# Mutational analysis of a minibinder against an Amycolatopsis DNA nickase

The target is a DNA nickase from Amycolatopsis, and the sequence used may represent one domain of it.

Target sequence: MAAPTRTDLITVITDDHRDVERVFAELESEPGAGDRKDVVDHVIAELVRHSVAEEQLVYRAAREHLDDGDEIADHEIEKHAETEKLMKRLERESPGEPEYEELLGKLIADVRRHIRDEETGLLPRLREACSAGELDQLGERVLAAKKVAPSPRRRI

Starting minibinder, 66 residues: MSDEEAERRKDELLDRIVNAKTPEEQERAIRAYYEFMDAYLRAGGSLFLSPFMQAYEVFKALLAAR

The site is mostly helical. It combines nonpolar target residues, including I44, V48, V52, M87, A145 and V148, with charged ones such as K88, E91 and R141. The starting binder meets it mainly through helix 3, with support from helix 2.

All structures, and all gains, losses and neutral effects, are computational estimates rather than measurements. Each design adds one mutation to the template, the best design so far, and is compared with it.

## F52L

The predicted effect of F52L on binding is favorable. In binder helix 3, F52 lies against target I44, V48, M87, K88 and E91. Leucine keeps these contacts and adds a backbone hydrogen bond to E91, while binder I30 gains contact with target P150. The smaller hydrophobic side chain may let the helix settle more closely. This design becomes the template.

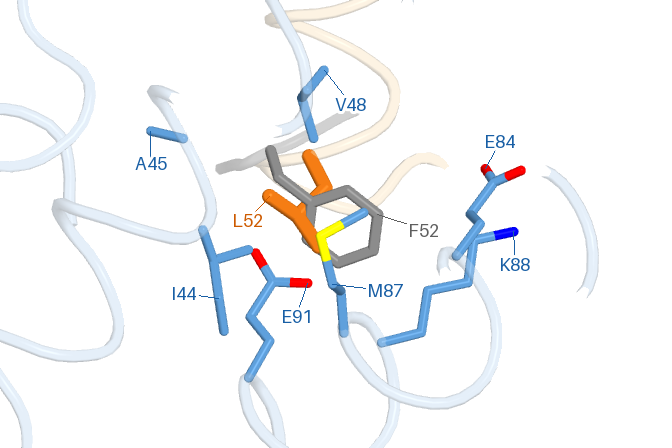
F52L beside target I44, V48, M87, K88 and E91, with the old side chain in gray, the new one in orange and target residues in blue. These views use one predicted model apiece and draw its polar contacts as dashes; the discussion ignores those that don't recur across predictions.

## L62G

The expected effect of L62G on affinity is detrimental. L62, in helix 3, covers target A145, V148 and A149, and the glycine variant cannot be placed reliably on the target. Glycine probably leaves this nonpolar patch uncovered and may also loosen the helix. The template keeps L62.

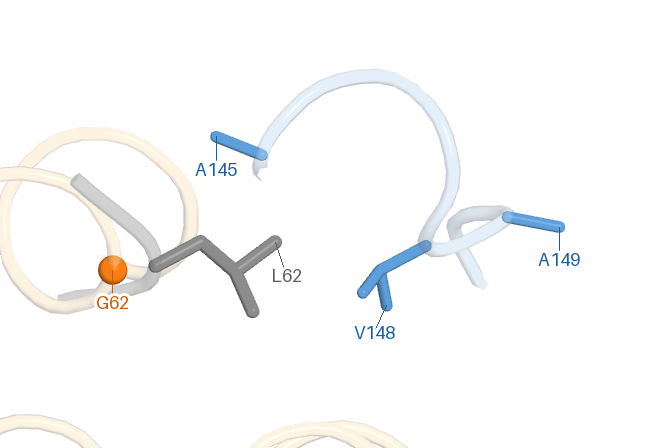
L62G with target A145, V148 and A149.

## L63K

The L63K form of the binder is predicted to grip the target far less tightly. Near the end of helix 3, L63 contacts target V52, A53, Q56, V142 and A145 and makes a backbone hydrogen bond to R141. With lysine, no dependable binding mode emerges, plausibly because a charge is costly to bury among largely nonpolar neighbors. L63 is retained.

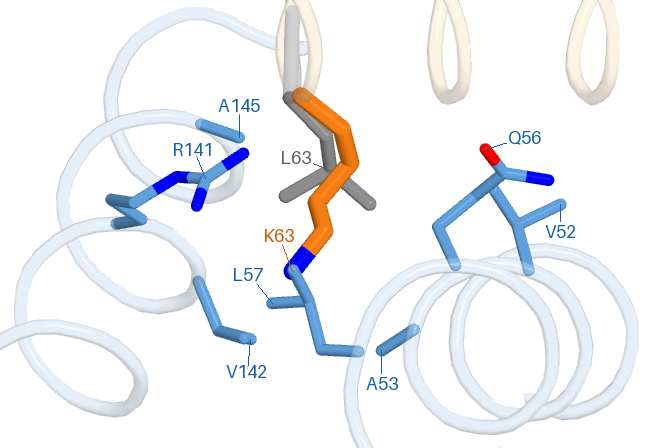
L63K laid onto the template's pose, with target V52, A53, Q56, R141, V142 and A145.

## A55G

Computed affinity for the target improves after A55G. A55, in helix 3, touches target P152, whereas glycine has no persistent target contact. Removing the methyl group might ease a close approach, but the contacts do not explain the gain. A55G joins F52L in the template.

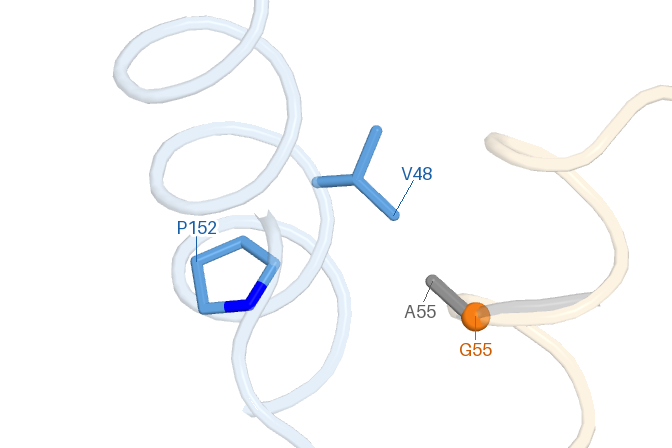
A55G with target V48 and P152.

## F59Y

Adding F59Y to the binder is expected to make binding much weaker. F59 projects from helix 3 between target R49 and V52 on one side and A145, K146 and A149 on the other. The tyrosine variant has an uncertain placement. Since only a hydroxyl is added, the pocket may lack either room or a hydrogen-bond partner for it. The template is unchanged.

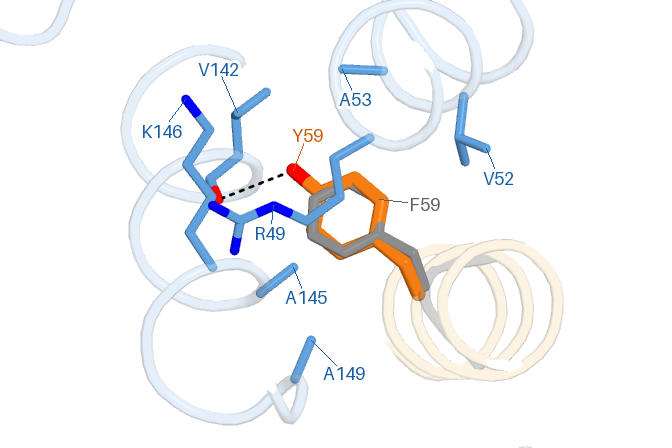
F59Y with target R49, V52, A145, K146 and A149.

## L63F

The L63F variant shows greatly reduced binding in the model. Phenylalanine preserves the leucine's contacts and also rests against target L57 and R141. Elsewhere, however, binder I30 loses target P150 and binder L62 loses target A149. The larger ring may shift the binder, so that local gains come at the expense of the wider fit. The mutation is dropped.

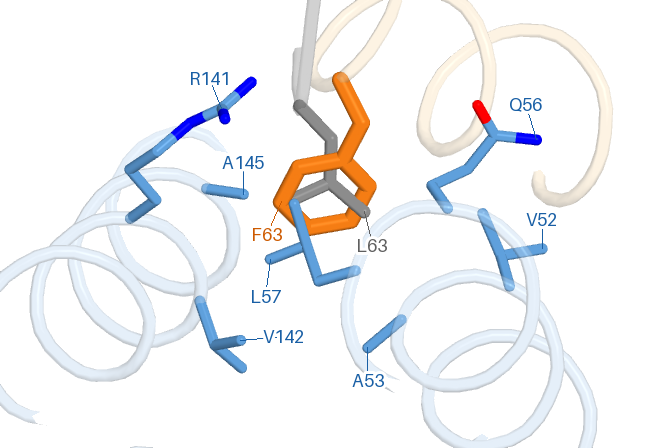
L63F with target V52, A53, Q56, L57, R141, V142 and A145.

## F59V

The computed effect of F59V on binding is strongly detrimental. The phenyl ring spans from target V52 to A145 and A149, and without it the complex is poorly defined. Valine is probably too short to bridge this gap, and its β-branching is less suited to a helix. F59 stays.

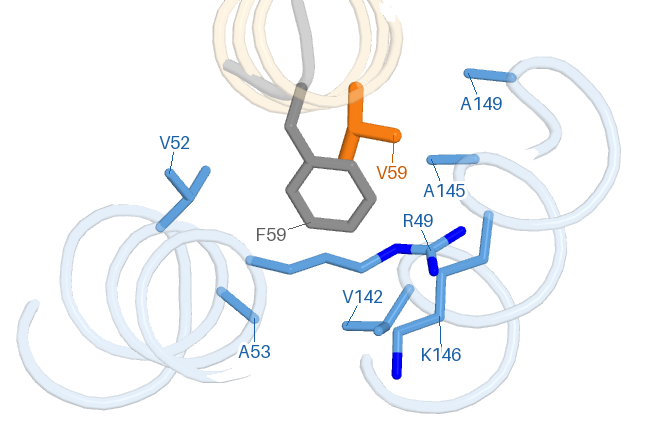
F59V with target R49, V52, A145, K146 and A149.

## E27V

For E27V, the predicted effect on affinity is beneficial. E27, in binder helix 2, has no lasting contact with the target, and valine only grazes target V148. A nonpolar residue may suit that neighbor better than a carboxylate does, although so marginal a contact is a weak explanation. The template is now E27V/F52L/A55G.

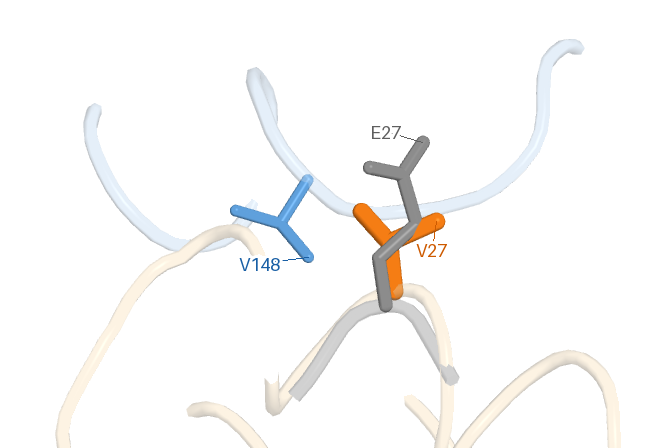
E27V with target V148.

## F59L

The F59L form is expected to hold the target far less tightly. Where F59 nestles among target R49, V52, A145, K146 and A149, leucine yields no trustworthy arrangement. Leucine is both hydrophobic and helix-friendly, which suggests that the pocket also requires the size and flat shape of the ring. The mutation is not kept.

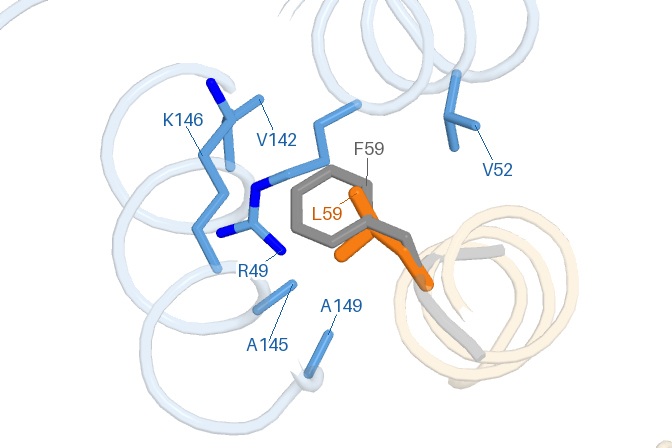
F59L with target R49, V52, V142, A145, K146 and A149.

## F59Y on the E27V/F52L/A55G template

Predicted affinity is sharply reduced after F59Y on this template, which now includes E27V. The binder again lacks a reliable position once the ring between target V52 and A145 carries a hydroxyl. The change in helix 2 evidently does not compensate, and F59 remains.

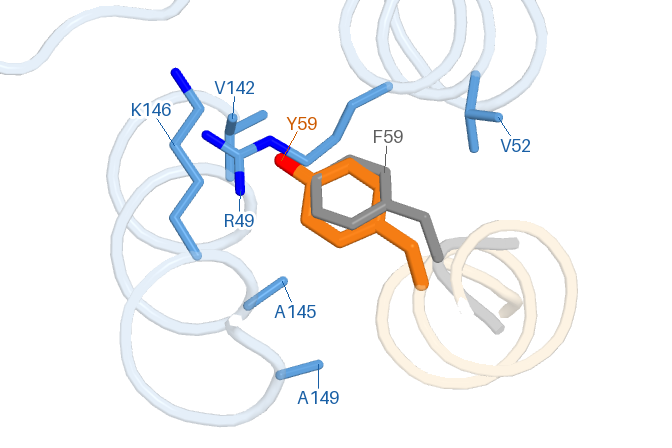
F59Y with target R49, V52, V142, A145, K146 and A149.

## Y56F

Adding Y56F is predicted to make binding much weaker. Y56, in helix 3, lies against target V48 and V52 and hydrogen-bonds to target E55. Phenylalanine keeps both valine contacts but cannot form the hydrogen bond, which suggests that a polar link to the target matters here. Y56F is discarded.

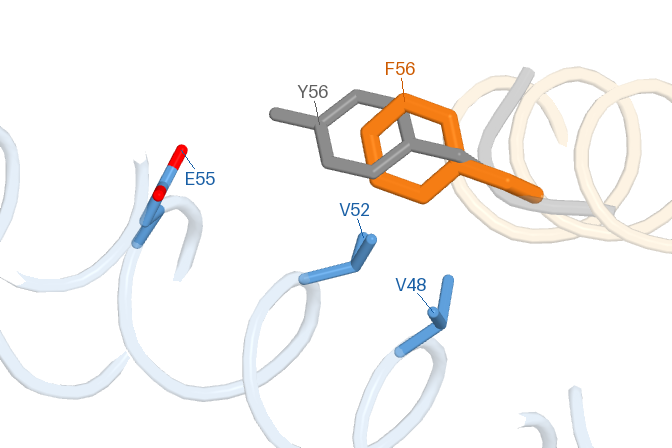
Y56F with target V48, V52 and E55.

## L62M

The L62M variant shows greatly reduced computed binding. Methionine reaches the same target residues as leucine (A145, V148 and A149), but neighboring binder L63 loses contact with A145. The longer, more flexible chain may fit this patch less snugly, though the contacts only partly account for so large an effect. L62 is retained.

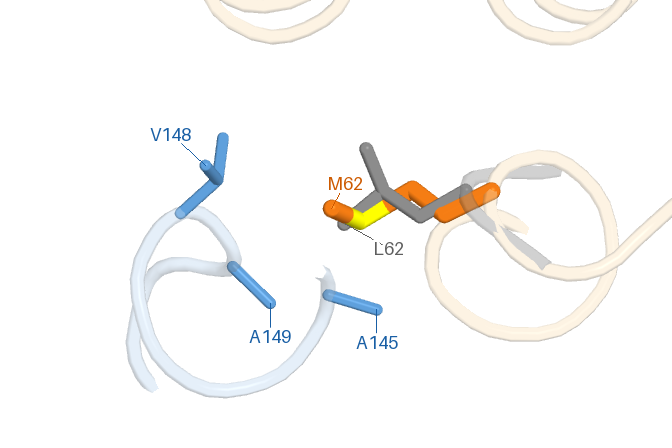
L62M with target A145, V148 and A149.

## Y56K

The modelled effect of Y56K on binding is favorable. Lysine maintains contact with target V48 and V52, and it trades the hydrogen bond to E55 for a salt bridge with target E84. Binder K60 also shifts its contact from target Q56 to V52. Together with Y56F, this suggests that the position needs a nonpolar stem and a tip that engages an acidic residue, while the ring is dispensable. Y56K enters the template.

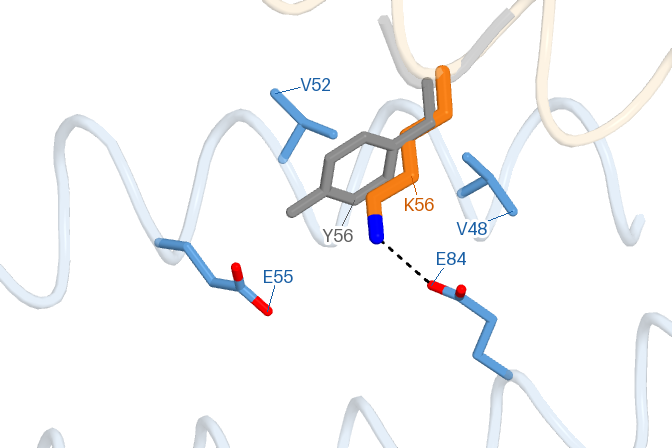
Y56K with target V48, V52, E55 and E84.

## R66Q

Essentially no effect on affinity is expected from R66Q. R66, in the binder's terminal loop, sits near the like-charged target R141. Glutamine removes that pairing and rests against R141. Any repulsion may simply be mild at a flexible chain end. The template keeps R66.

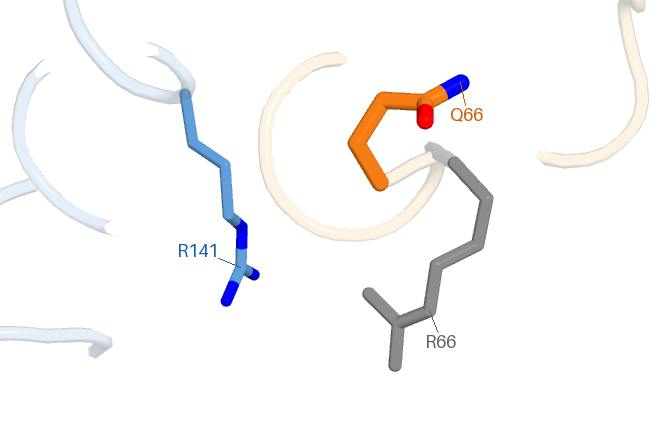
R66Q with target R141.

## M53I

The M53I form is predicted to grip the target much less tightly. M53, in helix 3, lies along target E84 and K88, whereas isoleucine contacts only K88. The shorter, branched side chain probably cannot reach across both. M53 stays.

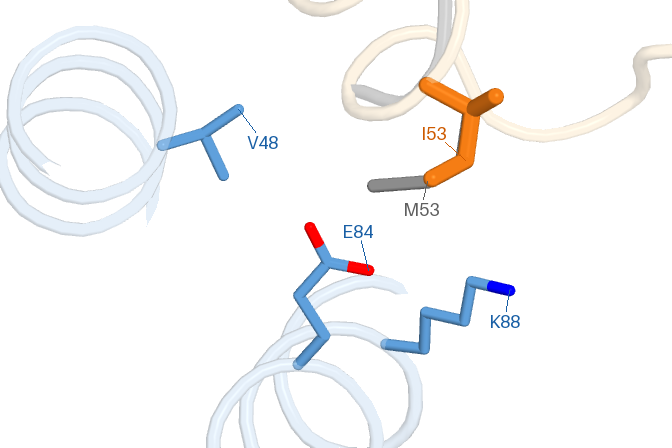
M53I with target V48, E84 and K88.

## F59N

Computed affinity falls steeply after F59N. The phenylalanine's contacts with target R49, V52, A145, K146 and A149 give way to an ill-defined complex. Small, polar asparagine presumably supplies neither the bulk nor the nonpolar surface of the ring. The template is unchanged.

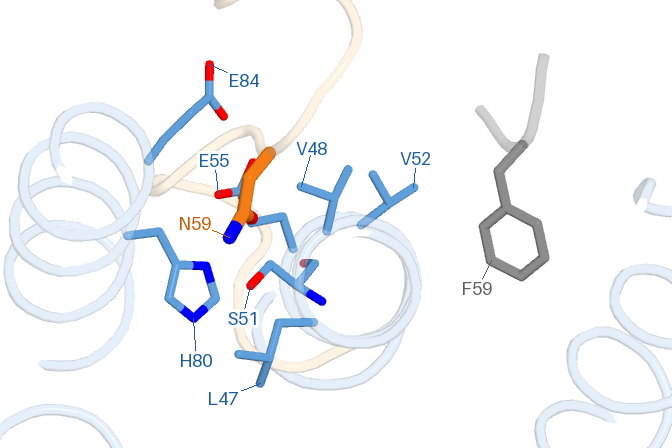
F59N laid onto the template's pose, with target L47, V48, S51, V52, E55, H80 and E84.

## E27V/F52L/A55G/Y56K

The best design overall is E27V/F52L/A55G/Y56K. It is predicted to bind far better than the starting binder, and its interface is modelled with confidence.

Final sequence: MSDEEAERRKDELLDRIVNAKTPEEQVRAIRAYYEFMDAYLRAGGSLFLSPLMQGKEVFKALLAAR

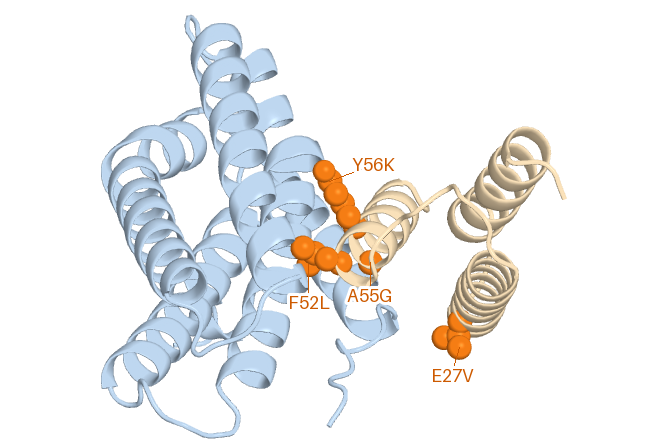
The whole final complex, with the target in pale blue, the binder in pale orange and the side chains that differ from the start as orange spheres.

The predictions favor an interface carried by binder helix 3, with closely fitted hydrophobic residues: phenylalanine at 59 between target V52 and A145, and leucines at 52, 62 and 63. Beside these, they favor lysine at 56, crossing the target's valines to pair with E84, and methionine at 53 along target E84 and K88. Glycine at 55 and valine at 27 also help, for less clear reasons.

The predictions disfavor shrinking or hydroxylating the ring at 59, adding charge or bulk at 63, placing glycine or methionine at 62, using isoleucine at 53, and leaving 56 without a polar tip. At this site, matching side-chain shape appears to matter more than adding contacts.